# Interface substitutions in a minibinder against a CdiI immunity protein

## The site and the starting interface

This site asks a binder to cover a nonpolar patch on a helical surface while also accommodating the charged and polar groups around its rim. The target is a CdiI immunity protein domain-containing protein from Mycobacteriaceae, and the binder is a 76-residue minibinder. All structures and binding effects described here are computed predictions, not measurements.

Target sequence: MASTYRETINHEELEIVAWGFLRSEFTSQIYSDWPIDRRVDAYLLHYGPTRLLNDGSAYNALIDCIMANIGPALRNEPGSAPEG

Starting binder: DIISEKELQEFFDKKVKEILSKKGLTKKEKKKIFPREILTFFFSYISKNPELSKEDAEILFDRLLELFKRFEKLVQ

On binder helix 2, Leu39 lies against target Ile36, Ile66 and Met67, while Phe43 meets target Phe21, Thr27, Ile36, Arg39 and Ile70. Binder helix 3 adds Phe61, against target Met67 and Ile70. Binder Arg36 and Glu58 form salt bridges with target Asp37 and Arg75, respectively.

Each mutant is made from, and compared with, the incumbent, the best design so far.

## The nonpolar patch and its neighbours

F42L/A57L is predicted to be strongly deleterious. Binder position 42 still contacts target Ile70, and position 57 still contacts target Leu74, so the contacts do not explain the loss. Leucine may be a poor match for the shape of the aromatic ring.

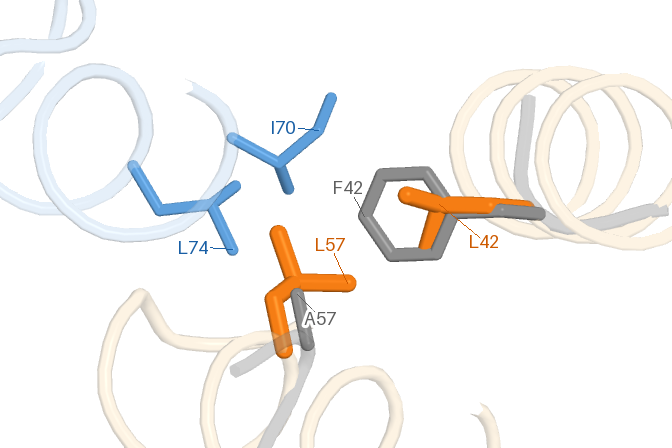
F42L/A57L beside target Ile70 and Leu74, with old side chains gray, new ones orange and target residues blue. The close-ups each come from a single predicted structure, whose polar contacts are dashed; the description keeps to bonds found in a majority of the models.

With L39E/S47A, predicted affinity falls sharply, and the binder cannot be placed reliably. Binder Ser47 had rested on target Gln29 and Ser32, but the likelier cause is the carboxylate replacing Leu39, which would have to shed water to sit among nonpolar side chains.

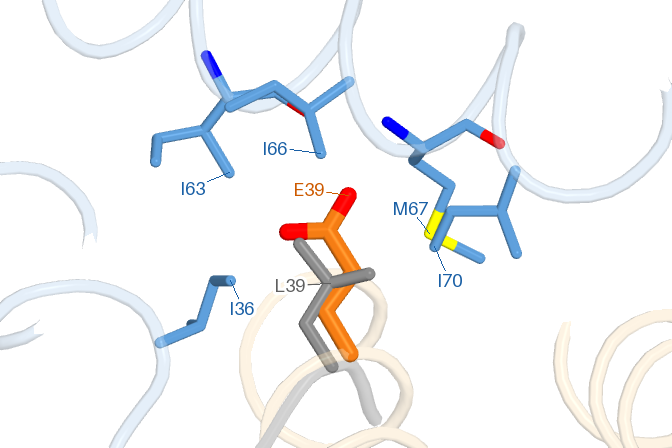
L39E with target Ile36, Ile66 and Met67.

F42M/S47P is far inferior by the score. Binder Met42 only grazes target Ile70, and Pro47 keeps target Gln29 but loses Ser32. Binder Lys32 settles against target Asn60, while Lys54 loses its hydrogen bond to target Asn76. Looser packing and helix distortion by proline could both contribute.

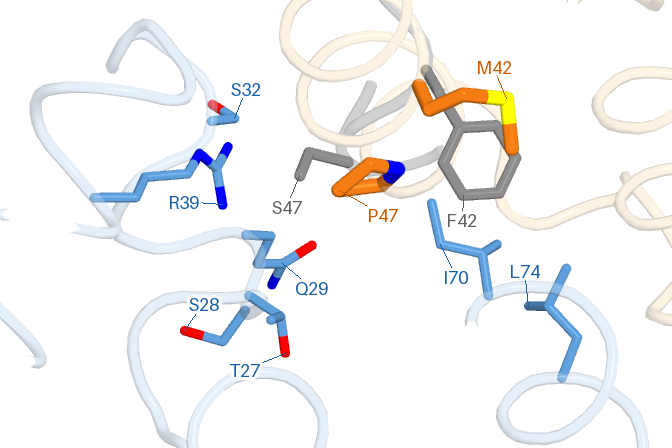
F42M/S47P with target Gln29, Ser32 and Ile70.

Predicted binding is much weaker for L39E/F43N, which yields no dependable binding geometry. Both binder side chains become polar, probably leaving the surface around target Ile36 without a hydrophobic partner.

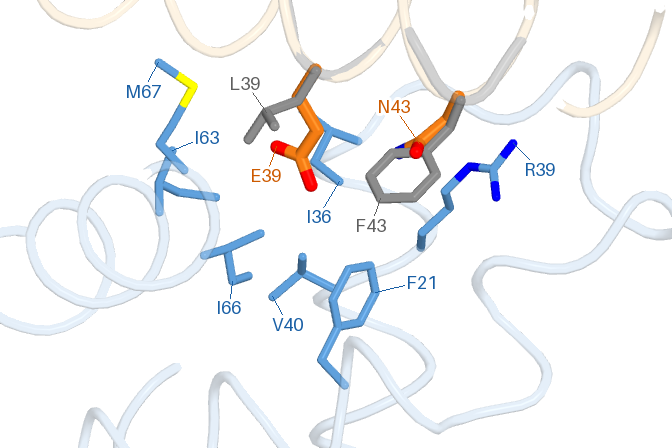
L39E/F43N laid onto the incumbent's pose, with target Phe21, Ile36 and Met67.

R36K/K54M is predicted to be neutral and is not kept. Like arginine, binder Lys36 forms a salt bridge with target Asp37 and a hydrogen bond with Asn60, suggesting that either cation serves. Binder Met54 gives up the hydrogen bond to target Asn76 and just brushes Leu74, at no evident net cost.

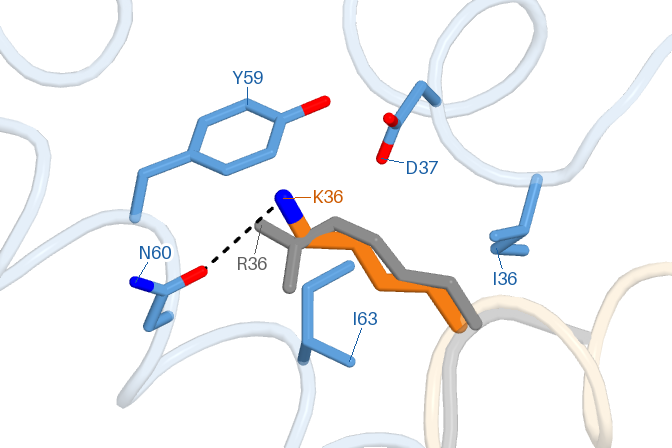
R36K with target Asp37 and Asn60.

For L39E/F43Y, predicted affinity decreases greatly, and the binder's placement is uncertain. Keeping an aromatic ring at binder position 43 does not rescue Glu39. This again implicates the charge and leaves the effect of tyrosine itself unknown.

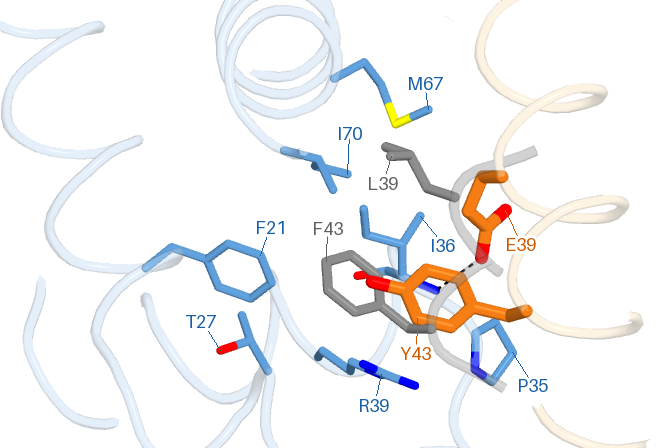
L39E/F43Y with target Phe21, Ile36 and Met67.

R36I/F43S makes predicted binding much weaker, with no reliable complex to inspect. Isoleucine cannot reproduce the salt bridge to target Asp37, and serine is too small to span target Phe21 through Ile70 as the ring does. Either loss may be responsible.

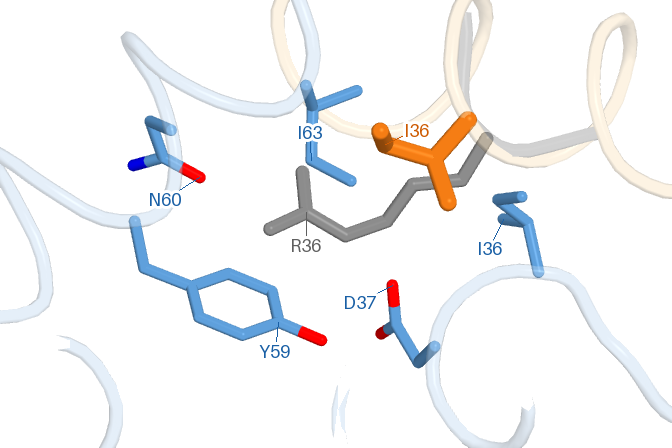
R36I laid onto the incumbent's pose, with target Asp37, Asn60 and Ile63.

## The polar rim

K32Q/A57Q is predicted to be beneficial and replaces the starting design as the incumbent. Binder Lys32 had scarcely reached target Asn60, whereas Gln32 lies against it and forms a hydrogen bond. Binder Gln57 retains alanine's contact with target Leu74, and Lys54 loses its bond to target Asn76. Pairing of amides at target Asn60 plausibly explains the gain, although neither substitution is tested alone.

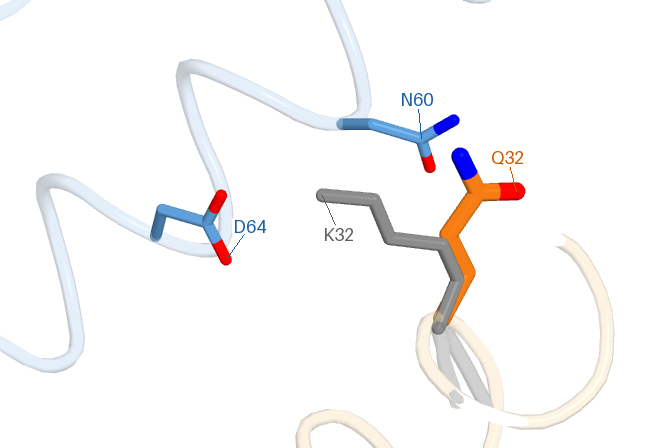
K32Q with target Asn60 and Asp64.

Predicted affinity falls with S47Y/E58D. Binder Tyr47 adds contact with target Ser28 and a hydrogen bond to the Thr27 backbone, and binder Asp58 preserves the salt bridge to target Arg75. However, binder Phe43 loses target Phe21, suggesting that new rim contacts may not repay disturbed central packing.

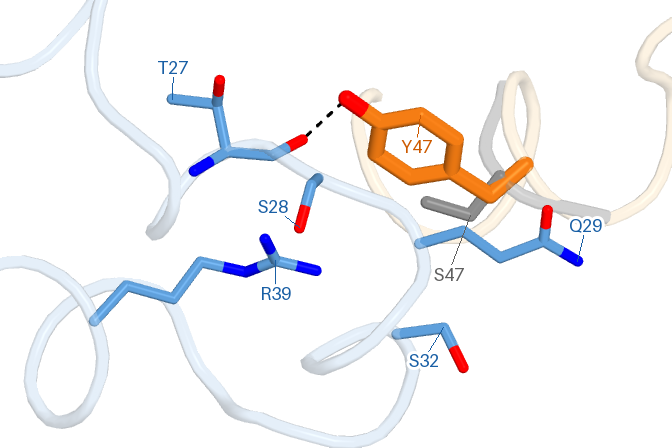
S47Y with target Thr27, Ser28, Gln29 and Ser32.

## Helix 3 and the surface around target Ile70

N49R/F61I is superior by the score, and both substitutions carry forward. Binder loop position 49 makes no lasting target contact as either residue. Binder Ile61 keeps target Ile70 but gives up Met67. The smaller side chain may fit more easily, but the contacts do not account for the improvement.

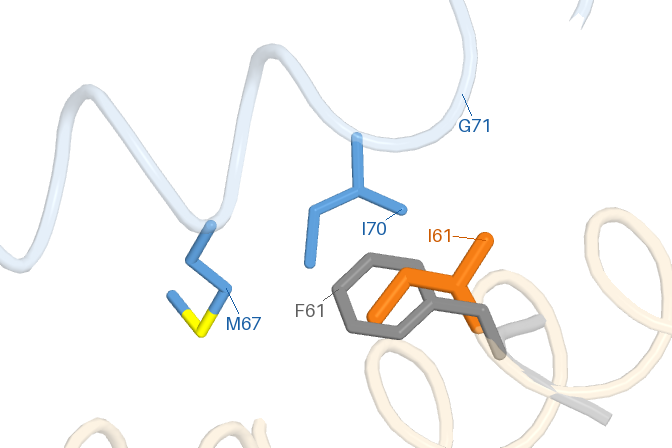
F61I with target Met67, Ile70 and Gly71.

Predicted affinity decreases steeply for F42L/I61V. Both smaller side chains still reach target Ile70, but binder Glu58 loses its salt bridge to target Arg75. Every mutant replacing binder Phe42 fares badly, which suggests that its ring matters, though each carries another substitution.

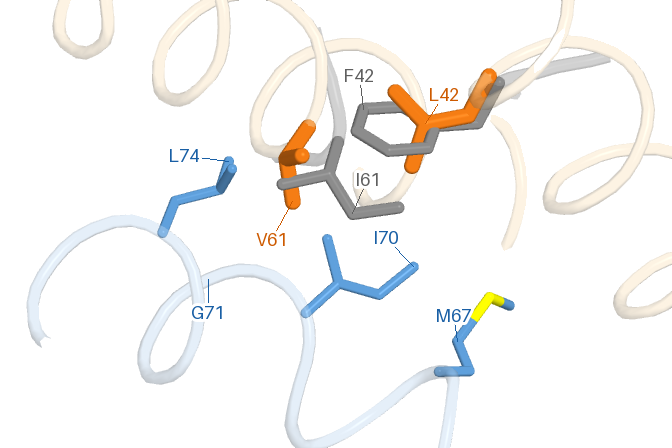
F42L/I61V with target Met67, Ile70 and Leu74.

Q32N/K54H leaves predicted affinity about unchanged, so the incumbent stays. The shorter binder Asn32 touches target Asn60 without the hydrogen bond. Binder His54 sits more firmly on target Leu74 and hydrogen-bonds to the Ser80 backbone, while binder Arg36 and Ile46 gain target Tyr59 and Gly84, respectively. These changes may cancel.

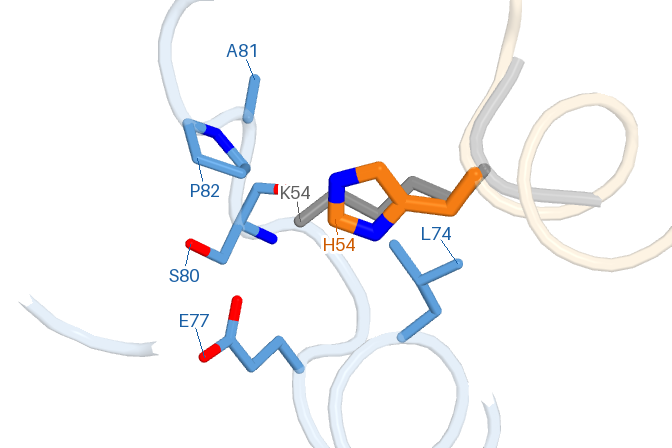
K54H with target Leu74, Glu77 and Ser80.

## The flanks of helix 2

With Y45W/S47G, predicted affinity rises, and this mutant becomes the incumbent. Neither aromatic residue at binder position 45 engages the target steadily, and Gly47 only skims target Gln29 and Ser32, where serine had rested. No new contact explains the gain. Relief of crowding or an effect within the binder is possible.

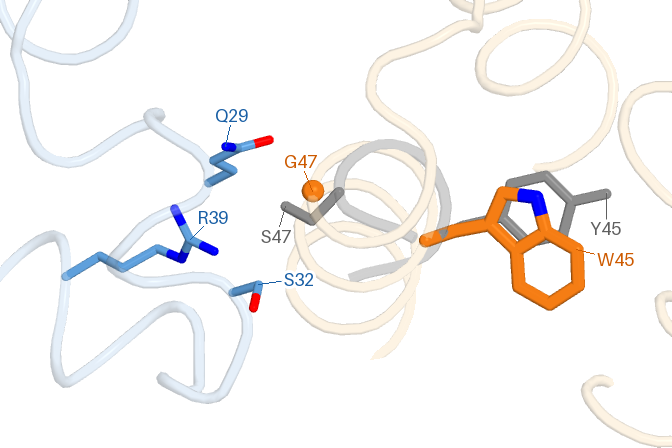
Y45W/S47G with target Gln29, Ser32 and Arg39.

P35K/D62N is predicted to be neutral and is not retained. Binder Lys35 keeps target Met67 and adds a salt bridge to Asp64, while binder position 62 stays out of steady contact. The bridge may be offset by losses: binder Gln32 no longer hydrogen-bonds to target Asn60, and binder Arg36 and Ile38 leave target Ile63 and Met67, respectively.

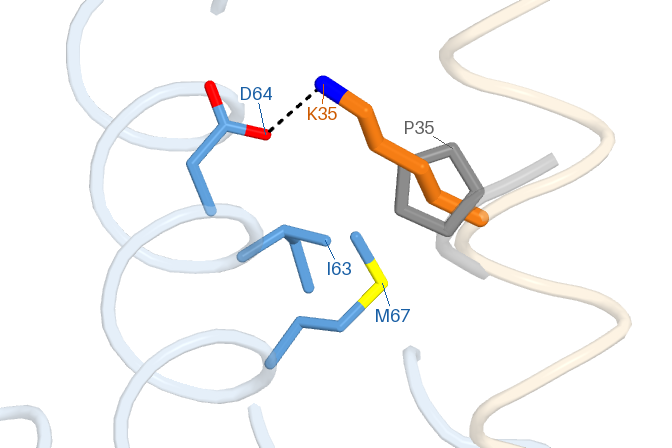
P35K with target Ile63, Asp64 and Met67.

## The surface around target Met67

Predicted binding is far weaker with P35V/F43D, and no trustworthy pose emerges. Binder Pro35 had contacted target Met67, and valine is at least nonpolar. Aspartate in place of binder Phe43 seems the likelier cause, since it exchanges a broad hydrophobic surface for a small charged group.

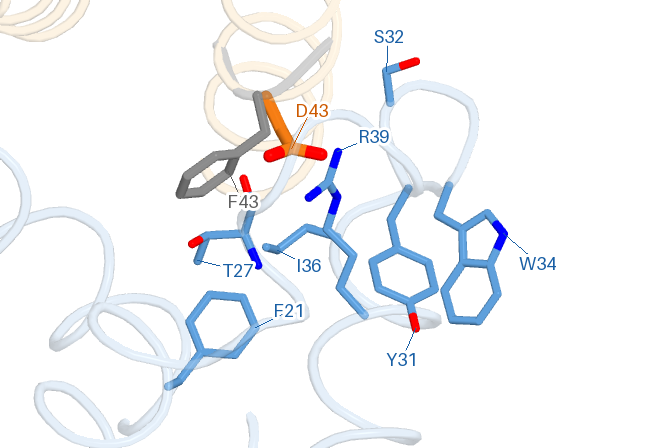
F43D laid onto the incumbent's pose, with target Phe21, Thr27, Ile36 and Arg39.

L39Y/I61F is predicted to be highly deleterious, leaving the complex poorly defined. Earlier designs accommodate binder Phe61, so suspicion falls on Tyr39. Its ring and hydroxyl may not fit where leucine nestles among target Ile36, Ile66, Met67 and Ile70.

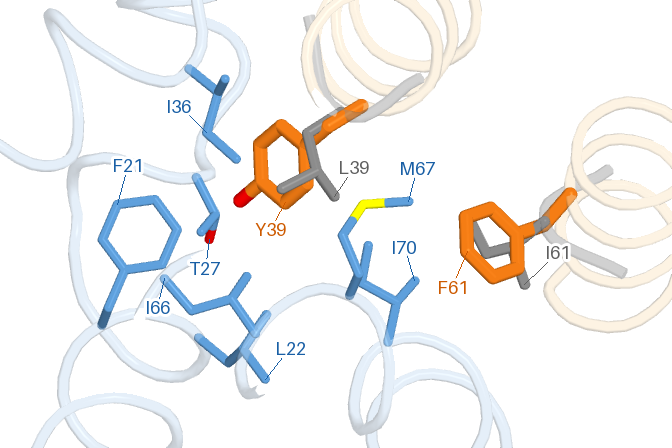
L39Y/I61F with target Ile36, Ile66, Met67 and Ile70.

Q32E/I61Y is inferior by the score. Binder Glu32 keeps the hydrogen bond to target Asn60, and binder Tyr61 and Ser44 gain bonds to the backbone of target Met67 and Ser32. Yet binder Leu39, Lys54 and Leu65 lose target Ile70, Glu77 and Met67, respectively. The larger ring may disrupt neighbouring packing.

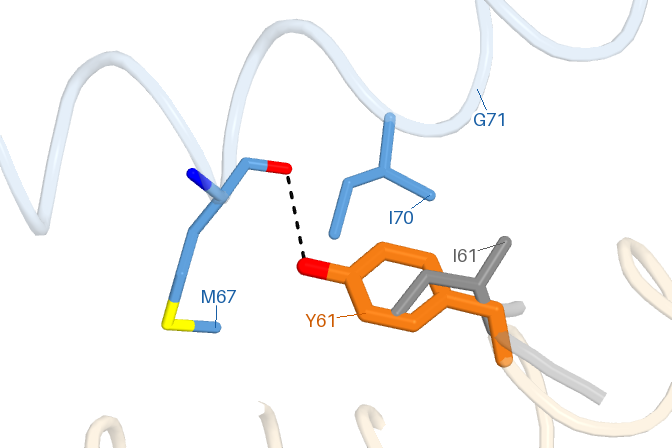
I61Y with target Met67, Ile70 and Gly71.

## The complete interface

The best design is the Y45W/S47G mutant, which carries K32Q/Y45W/S47G/N49R/A57Q/F61I in all. Its predicted binding is far stronger than that of the starting design, and its interface is modelled with confidence.

Final binder: DIISEKELQEFFDKKVKEILSKKGLTKKEKKQIFPREILTFFFSWIGKRPELSKEDQEILIDRLLELFKRFEKLVQ

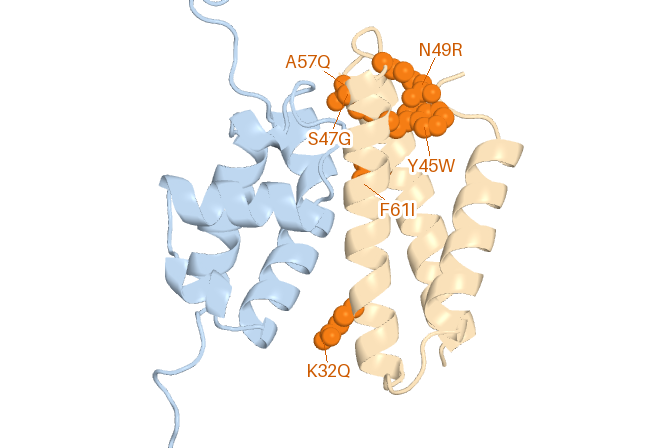
The final complex, with the target pale blue, the binder pale orange and side chains that differ from the start as orange spheres.

The predictions favor a hydrophobic centre of binder Leu39, Phe42 and Phe43, covering target Phe21, Ile36, Ile66, Met67 and Ile70. A medium-sized aliphatic residue, isoleucine, appears to suit binder position 61, with binder Pro35, Ile38, Leu65 and Phe68 surrounding target Met67.

At the rim, they favor a cation at binder position 36 for target Asp37, an acid at 58 for target Arg75, a hydrogen-bonding glutamine at 32 for target Asn60, and little bulk at 47. Binder position 54 appears permissive. Because substitutions come in pairs, these individual preferences remain inferences.

The predictions argue against charge or extra bulk at binder position 39, small polar or charged residues at 43, loss of the ring at 42, and added hydrogen bonds that come at the expense of central packing.